# Minibinder mutants against an N-acetylmuramoyl-L-alanine amidase

Target, an amidase from Eubacteriales: MEVHKLLTPYNYSNGQIDRIKYIVIHYVGALGGAEANCKYYASQYIGASAHYFVGFSGEIWQSVEDKDIAWHCGAKTYTHPECRNSNSLGIELCVRNNGSQSDTSRDWYFEDATVEVAIQLTKELMKQYNIPADHVIRHYDVTGKICPNPYVYNHTEHTWDSFKAALTEAPQLKSGWTEEEGGWRFYLGNTGNYVANDWYKDGEDWYWFDSAGFMVKDTWKTGSDGKWYYLKDNGTMAKNQWIIWKEELYRVTEDGSMFEGKMSLSTDEKGALHIV

Starting minibinder, 69 residues: VPSPAERELRRHIRHLEPVLAEVQRQLRVVRAAGPSPENAKEDRRLEIAEAHAKRGIWGALYDLEVELQ

The site consisted almost entirely of target loops, met by two binder helices. From helix 1, E8 hydrogen-bonded to target N14, H12 lay against target W71, and H15 and L16 covered target Y45. From helix 2, H52 rested on target I46 and A48, while A53 and G56 made backbone hydrogen bonds to target I46 and G47. Further along, binder W58 met target A75 and K76, and binder Y62 met target Y78 and R84.

All structures and binding outcomes here were predicted by a model, not measured. Each mutant was built on, and compared with, the best design so far, called the incumbent.

## Helix 2 along target I46, G74 and K145

With E8->K, H12->Y and R55->L, predicted affinity fell sharply. Binder E8 had hydrogen-bonded to target N14, and binder H12 to target S13 and the backbone of target Y12. Binder R55 had leaned on target G74, near target K145. The mutant could not be placed reliably, so its contacts were unknown. Disruption of helix 1's hydrogen bonds was one possible cause.

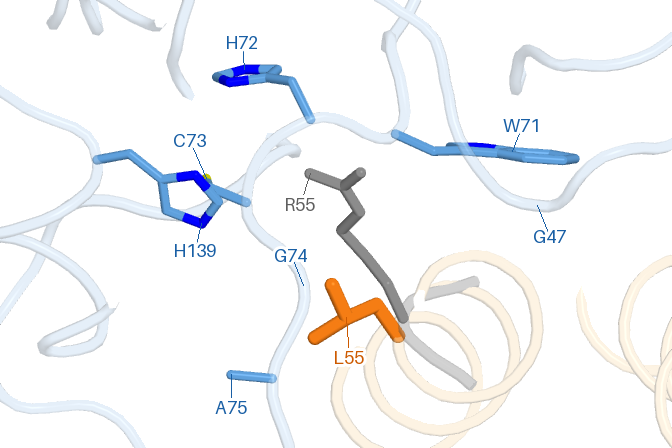
Binder R55->L near target W71, G74 and H139, with the old side chain in gray, the new one in orange and target residues in blue. Here and below, any dashes link polar atoms that lie close in one sampled model; the text goes by what most predictions agree on, which may be fewer bonds.

The pair H15->N and R55->E improved predicted binding. Binder N15 stayed against target Y45 and added a hydrogen bond to it. At position 55, arginine had held a positive charge near target K145, whereas glutamate formed a salt bridge with that lysine and still touched target G74. Turning repulsion into attraction was a plausible source of the gain, although the mutations were not separated. This mutant became the incumbent.

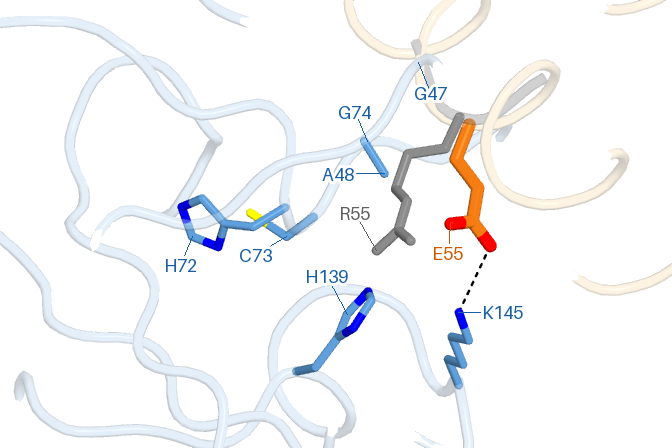
Binder R55->E among target G74, H139 and K145.

H52->F with A53->Y gave a much lower predicted affinity. Binder H52 had fitted against target I46 and A48, and the backbone of binder A53 had come close enough to bond to target I46. No dependable arrangement emerged for the mutant. Such a close approach leaves little room, so a tyrosine in place of alanine may have pushed the chains apart.

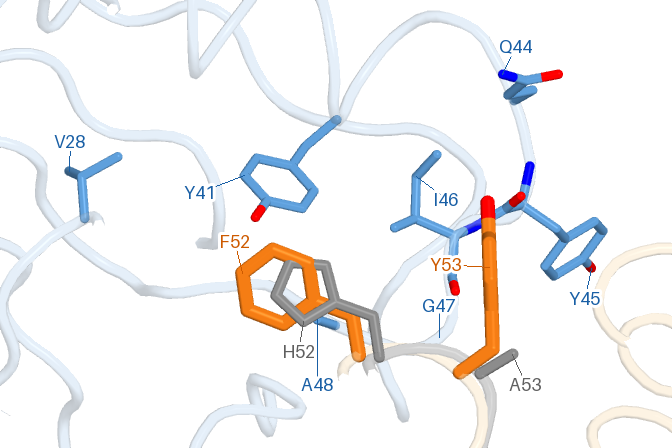
Binder H52->F and A53->Y with target Y41, I46, G47 and A48.

When E8->M, L16->M and E55->K were combined, predicted binding was greatly reduced. The mutations removed the carboxylate that bonded to target N14, replaced the leucine lying on target Y45 and G47, and reversed the charge facing target K145. The modelled complex was too uncertain to read, but repulsion between the lysines could have contributed. The incumbent stayed.

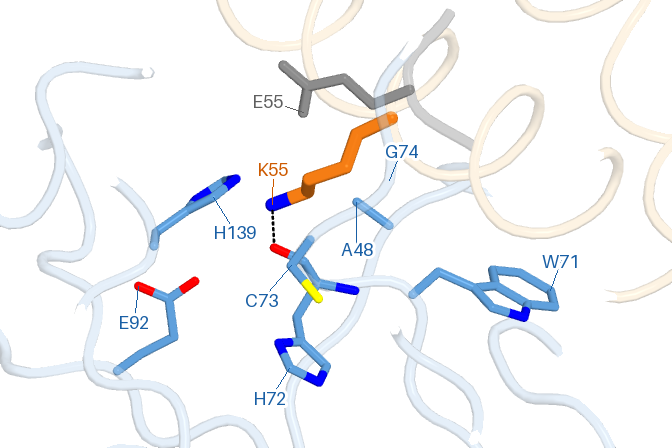
Binder E55->K with target G74, E92 and H139.

## Around target Y45, W71 and N14

For the mutant carrying N15->H, A60->L and L61->E, predicted affinity rose sharply. Binder A60 had made no consistent contact, but L60 reached target W71, whose broad indole ring suits a hydrophobic partner. The restored H15 lay on target Y45 without the asparagine's hydrogen bond, and binder H12 now touched and hydrogen-bonded to that tyrosine. Position 61 had no lasting contact before or after. Binder E55 drew away from target G74 but kept its salt bridge.

Fuller burial of target W71 seemed the likeliest explanation, though L60 was not tested alone. All three mutations passed into the new incumbent.

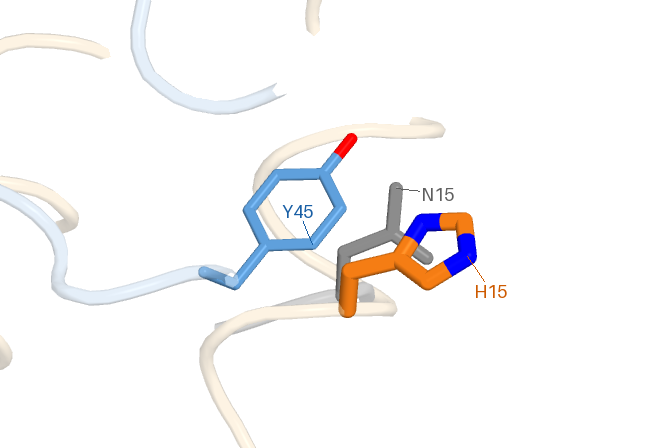
Binder N15->H beside target Y45.

E8->R, H15->N and A51->E left predicted binding essentially unchanged. Binder R8 retained a hydrogen bond to target N14 but lost the glutamate's other contacts, while binder N15 again bonded to target Y45. Binder E51, where alanine had been out of steady contact, formed a salt bridge with target K145 but also approached the negative target D103. Gains and losses may have cancelled, and the incumbent was kept.

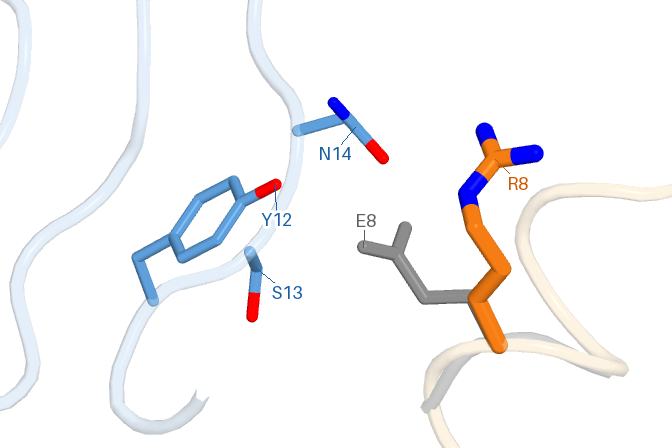
Binder E8->R with target Y12, S13 and N14.

## Helix 2 from target Y41 to R84

After E8->R, H52->R and W58->F, predicted affinity was about level with the incumbent's. Binder R8 only grazed target N14, and binder H12 no longer lay against target Y45. Binder R52 preserved the contacts with target I46 and A48 and added a hydrogen bond to target Y41. Binder F58 covered target A75 and K76 as tryptophan had, suggesting that a smaller ring could serve there. None of these mutations was carried forward.

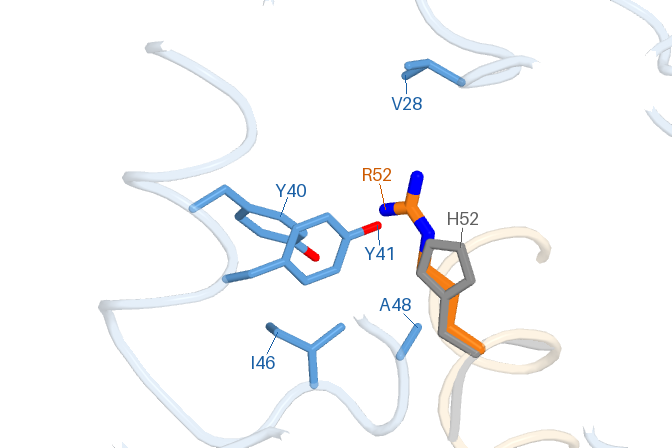
Binder H52->R with target Y41, I46 and A48.

Combining H15->N, K41->A and Y62->E made no appreciable difference to predicted binding. Binder N15 hydrogen-bonded to target Y45, and binder position 41 had no stable contact either way. Binder E62 lay against target Y78 and R84, as tyrosine had, and formed a salt bridge with the arginine. That charge pairing may have offset the loss of the aromatic ring. The incumbent remained.

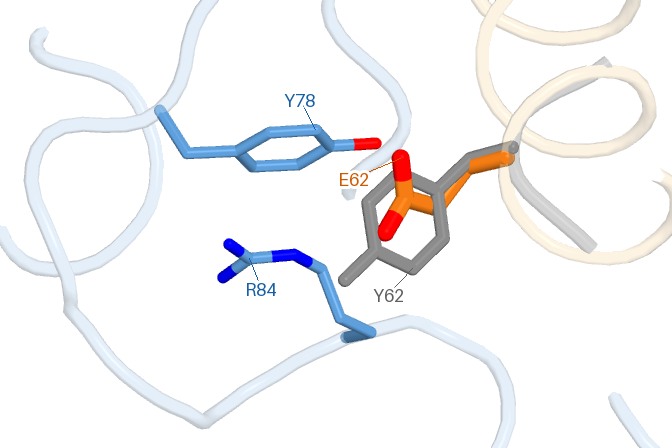
Binder Y62->E with target Y78 and R84.

## The middle of the site, around target G47 and K145

E8->A together with E55->R lowered predicted affinity greatly. Alanine gave up the contacts with target S13 and N14. Binder R55 lost the salt bridge to target K145 and, in a shifted pose, lay against target V28 and Y40, hydrogen-bonding to target Y41 and the backbone of target V28. Binder H12 also lost its packing with target Y45. The arginine's new contacts apparently did not make up for those surrendered.

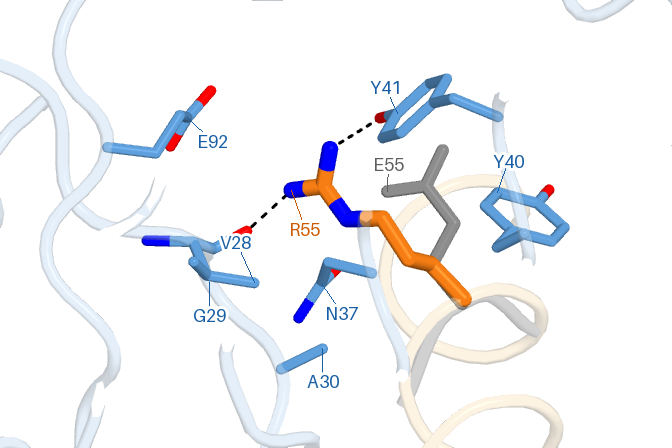
Binder E55->R with target V28, Y40 and Y41.

With E8->M, L16->F and E55->D, predicted binding was strongly reduced. Binder M8 touched target S13 and N14 without hydrogen bonding. Binder F16 kept the leucine's contacts with target Y45, G47 and W71 and added target I46. Binder D55 merely brushed target G74 and A75, with no salt bridge. Elsewhere, binder H12 let go of target Y45, and binder G56 lost its backbone bond to target G47. Aspartate was probably too short to reach target K145, and the bulkier phenylalanine may have disturbed the neighbouring fit.

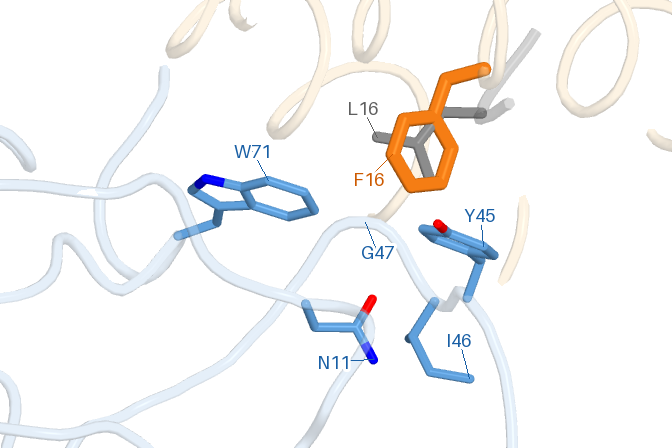
Binder L16->F with target Y45, I46, G47 and W71.

The set H15->Y, E55->L and L60->E brought a steep fall in predicted affinity. The replaced residues had engaged target Y45, K145 and W71, respectively, and the mutant had no trustworthy placement. Leucine cannot form a salt bridge, and glutamate is costly to bury against a tryptophan, so exchanging the charged and hydrophobic positions probably suited neither patch.

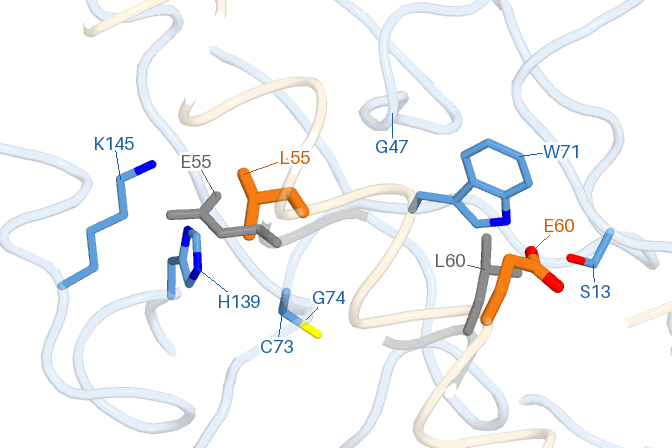
Binder E55->L and L60->E with target W71, G74 and K145.

For L16->K, A53->V and Y62->R, predicted affinity was far lower. Binder L16 had nestled against target Y45, G47 and W71, binder A53 had skimmed target I46 and G47, and binder Y62 had rested on target Y78 and R84. New contacts could not be assigned with confidence. Possible causes included a charge in a hydrophobic patch, a branched side chain near the target backbone, and repulsion from target R84.

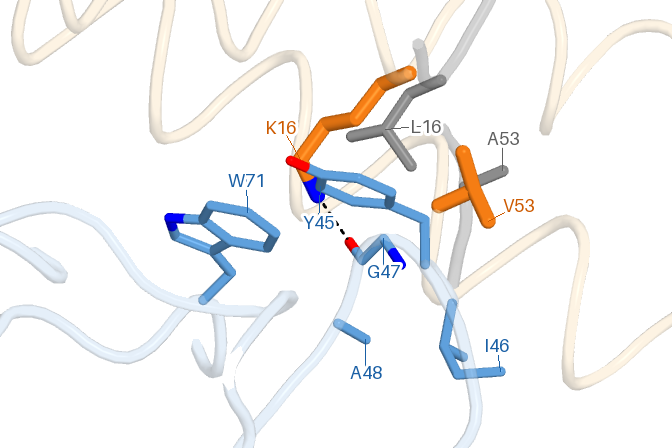
Binder L16->K and A53->V with target Y45, I46, G47 and W71.

Under H15->V, H52->M and E55->F, predicted binding dropped far below the incumbent's. The binder adopted a different pose, in which none of the new side chains held a consistent contact. Their predecessors had engaged target Y45, I46, A48 and K145. Changing anchors on both helices at once may have left too little to hold the original orientation.

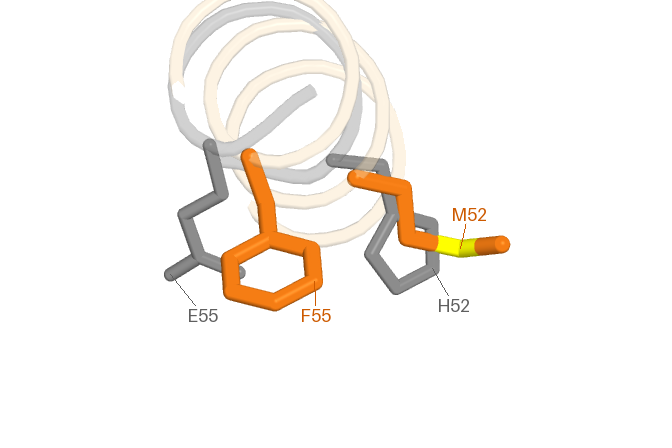
Close-up of binder H52->M and E55->F.

## The end of helix 2 and the target S13 loop

A53->S with D63->M left predicted affinity about the same. Serine, like alanine, only skimmed target I46 and G47, consistent with a small residue fitting there. Binder M63 settled against target I69 and S86, which aspartate had scarcely reached, while binder E8 lost contact with target S13. The added packing brought no evident net benefit, and the incumbent was retained.

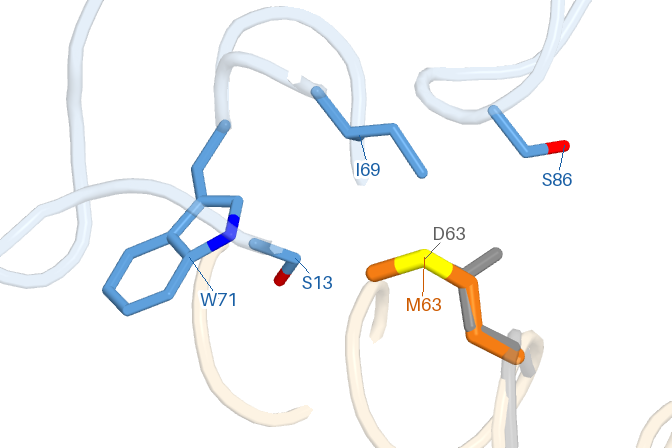
Binder D63->M with target I69, W71 and S86.

With E8->H, H15->I and G59->H, predicted affinity fell a long way. Binder E8 had held target S13 and N14, and binder H15 had covered target Y45. Binder G59 had been in faint contact with target G74, A75, Y78 and N85. Although the mutant's position was unresolved, a glycine with such close neighbours plausibly left no space for a histidine ring.

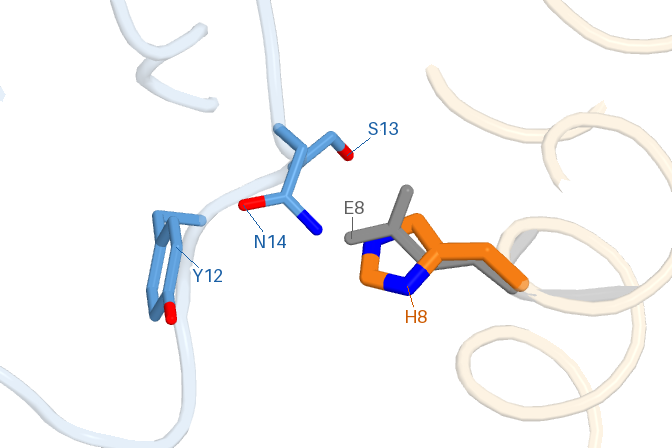
Binder E8->H with target Y12, S13 and N14.

L9->R, Y62->T and D63->P reduced predicted binding. Binder R9 lost the leucine's light touch on target S13, as binder P63 lost the aspartate's on target I69 and S86. Binder T62 hydrogen-bonded to target Y78 but no longer covered that ring or target R84. The smaller surface and proline's tendency to break helices could both have contributed.

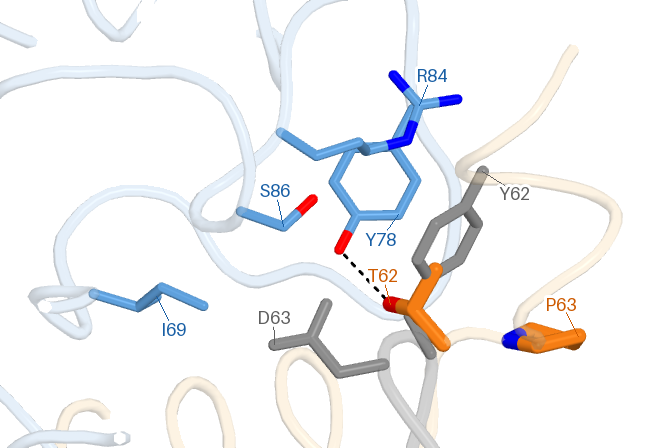
Binder Y62->T and D63->P with target I69, Y78, R84 and S86.

## The whole interface

The best design overall: VPSPAERELRRHIRHLEPVLAEVQRQLRVVRAAGPSPENAKEDRRLEIAEAHAKEGIWGLEYDLEVELQ

It differed from the start by R55->E, A60->L and L61->E, position 15 having returned to histidine. Its predicted affinity was far higher than the start's, and its interface was modelled with confidence.

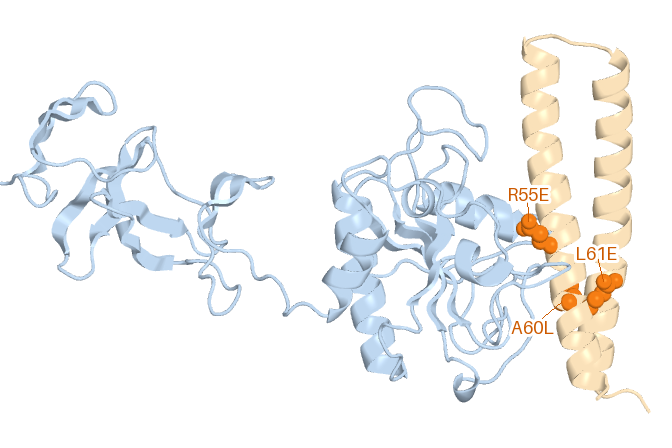
The whole final complex, with the target in pale blue, the binder in pale orange and side chains that differ from the start as orange spheres.

The predictions favored a glutamate at binder position 55, with the charge and reach to pair with target K145, and leucines at 16 and 60 against target W71. They also favored keeping binder H12 on target Y45 and W71, with histidine or asparagine at 15 beside the same tyrosine. Small residues at binder 53, 56 and 59 appeared to let helix 2 lie close to the target loops and bond to the backbone of target G47.

Other binder positions allowed more choice. Predicted binding held with glutamate or arginine at 8, histidine or arginine at 52, tryptophan or phenylalanine at 58, and tyrosine or glutamate at 62. Binder R44 bonded to the backbone of target Q101 but was never varied.

The predictions disfavored mutants with a positive, hydrophobic or shorter acidic residue in place of binder E55, replacements for binder L16, added bulk at 53 or 59, glutamate at 60, or proline at 63. Every mutant carried several mutations, so each of these preferences remained an inference from combinations.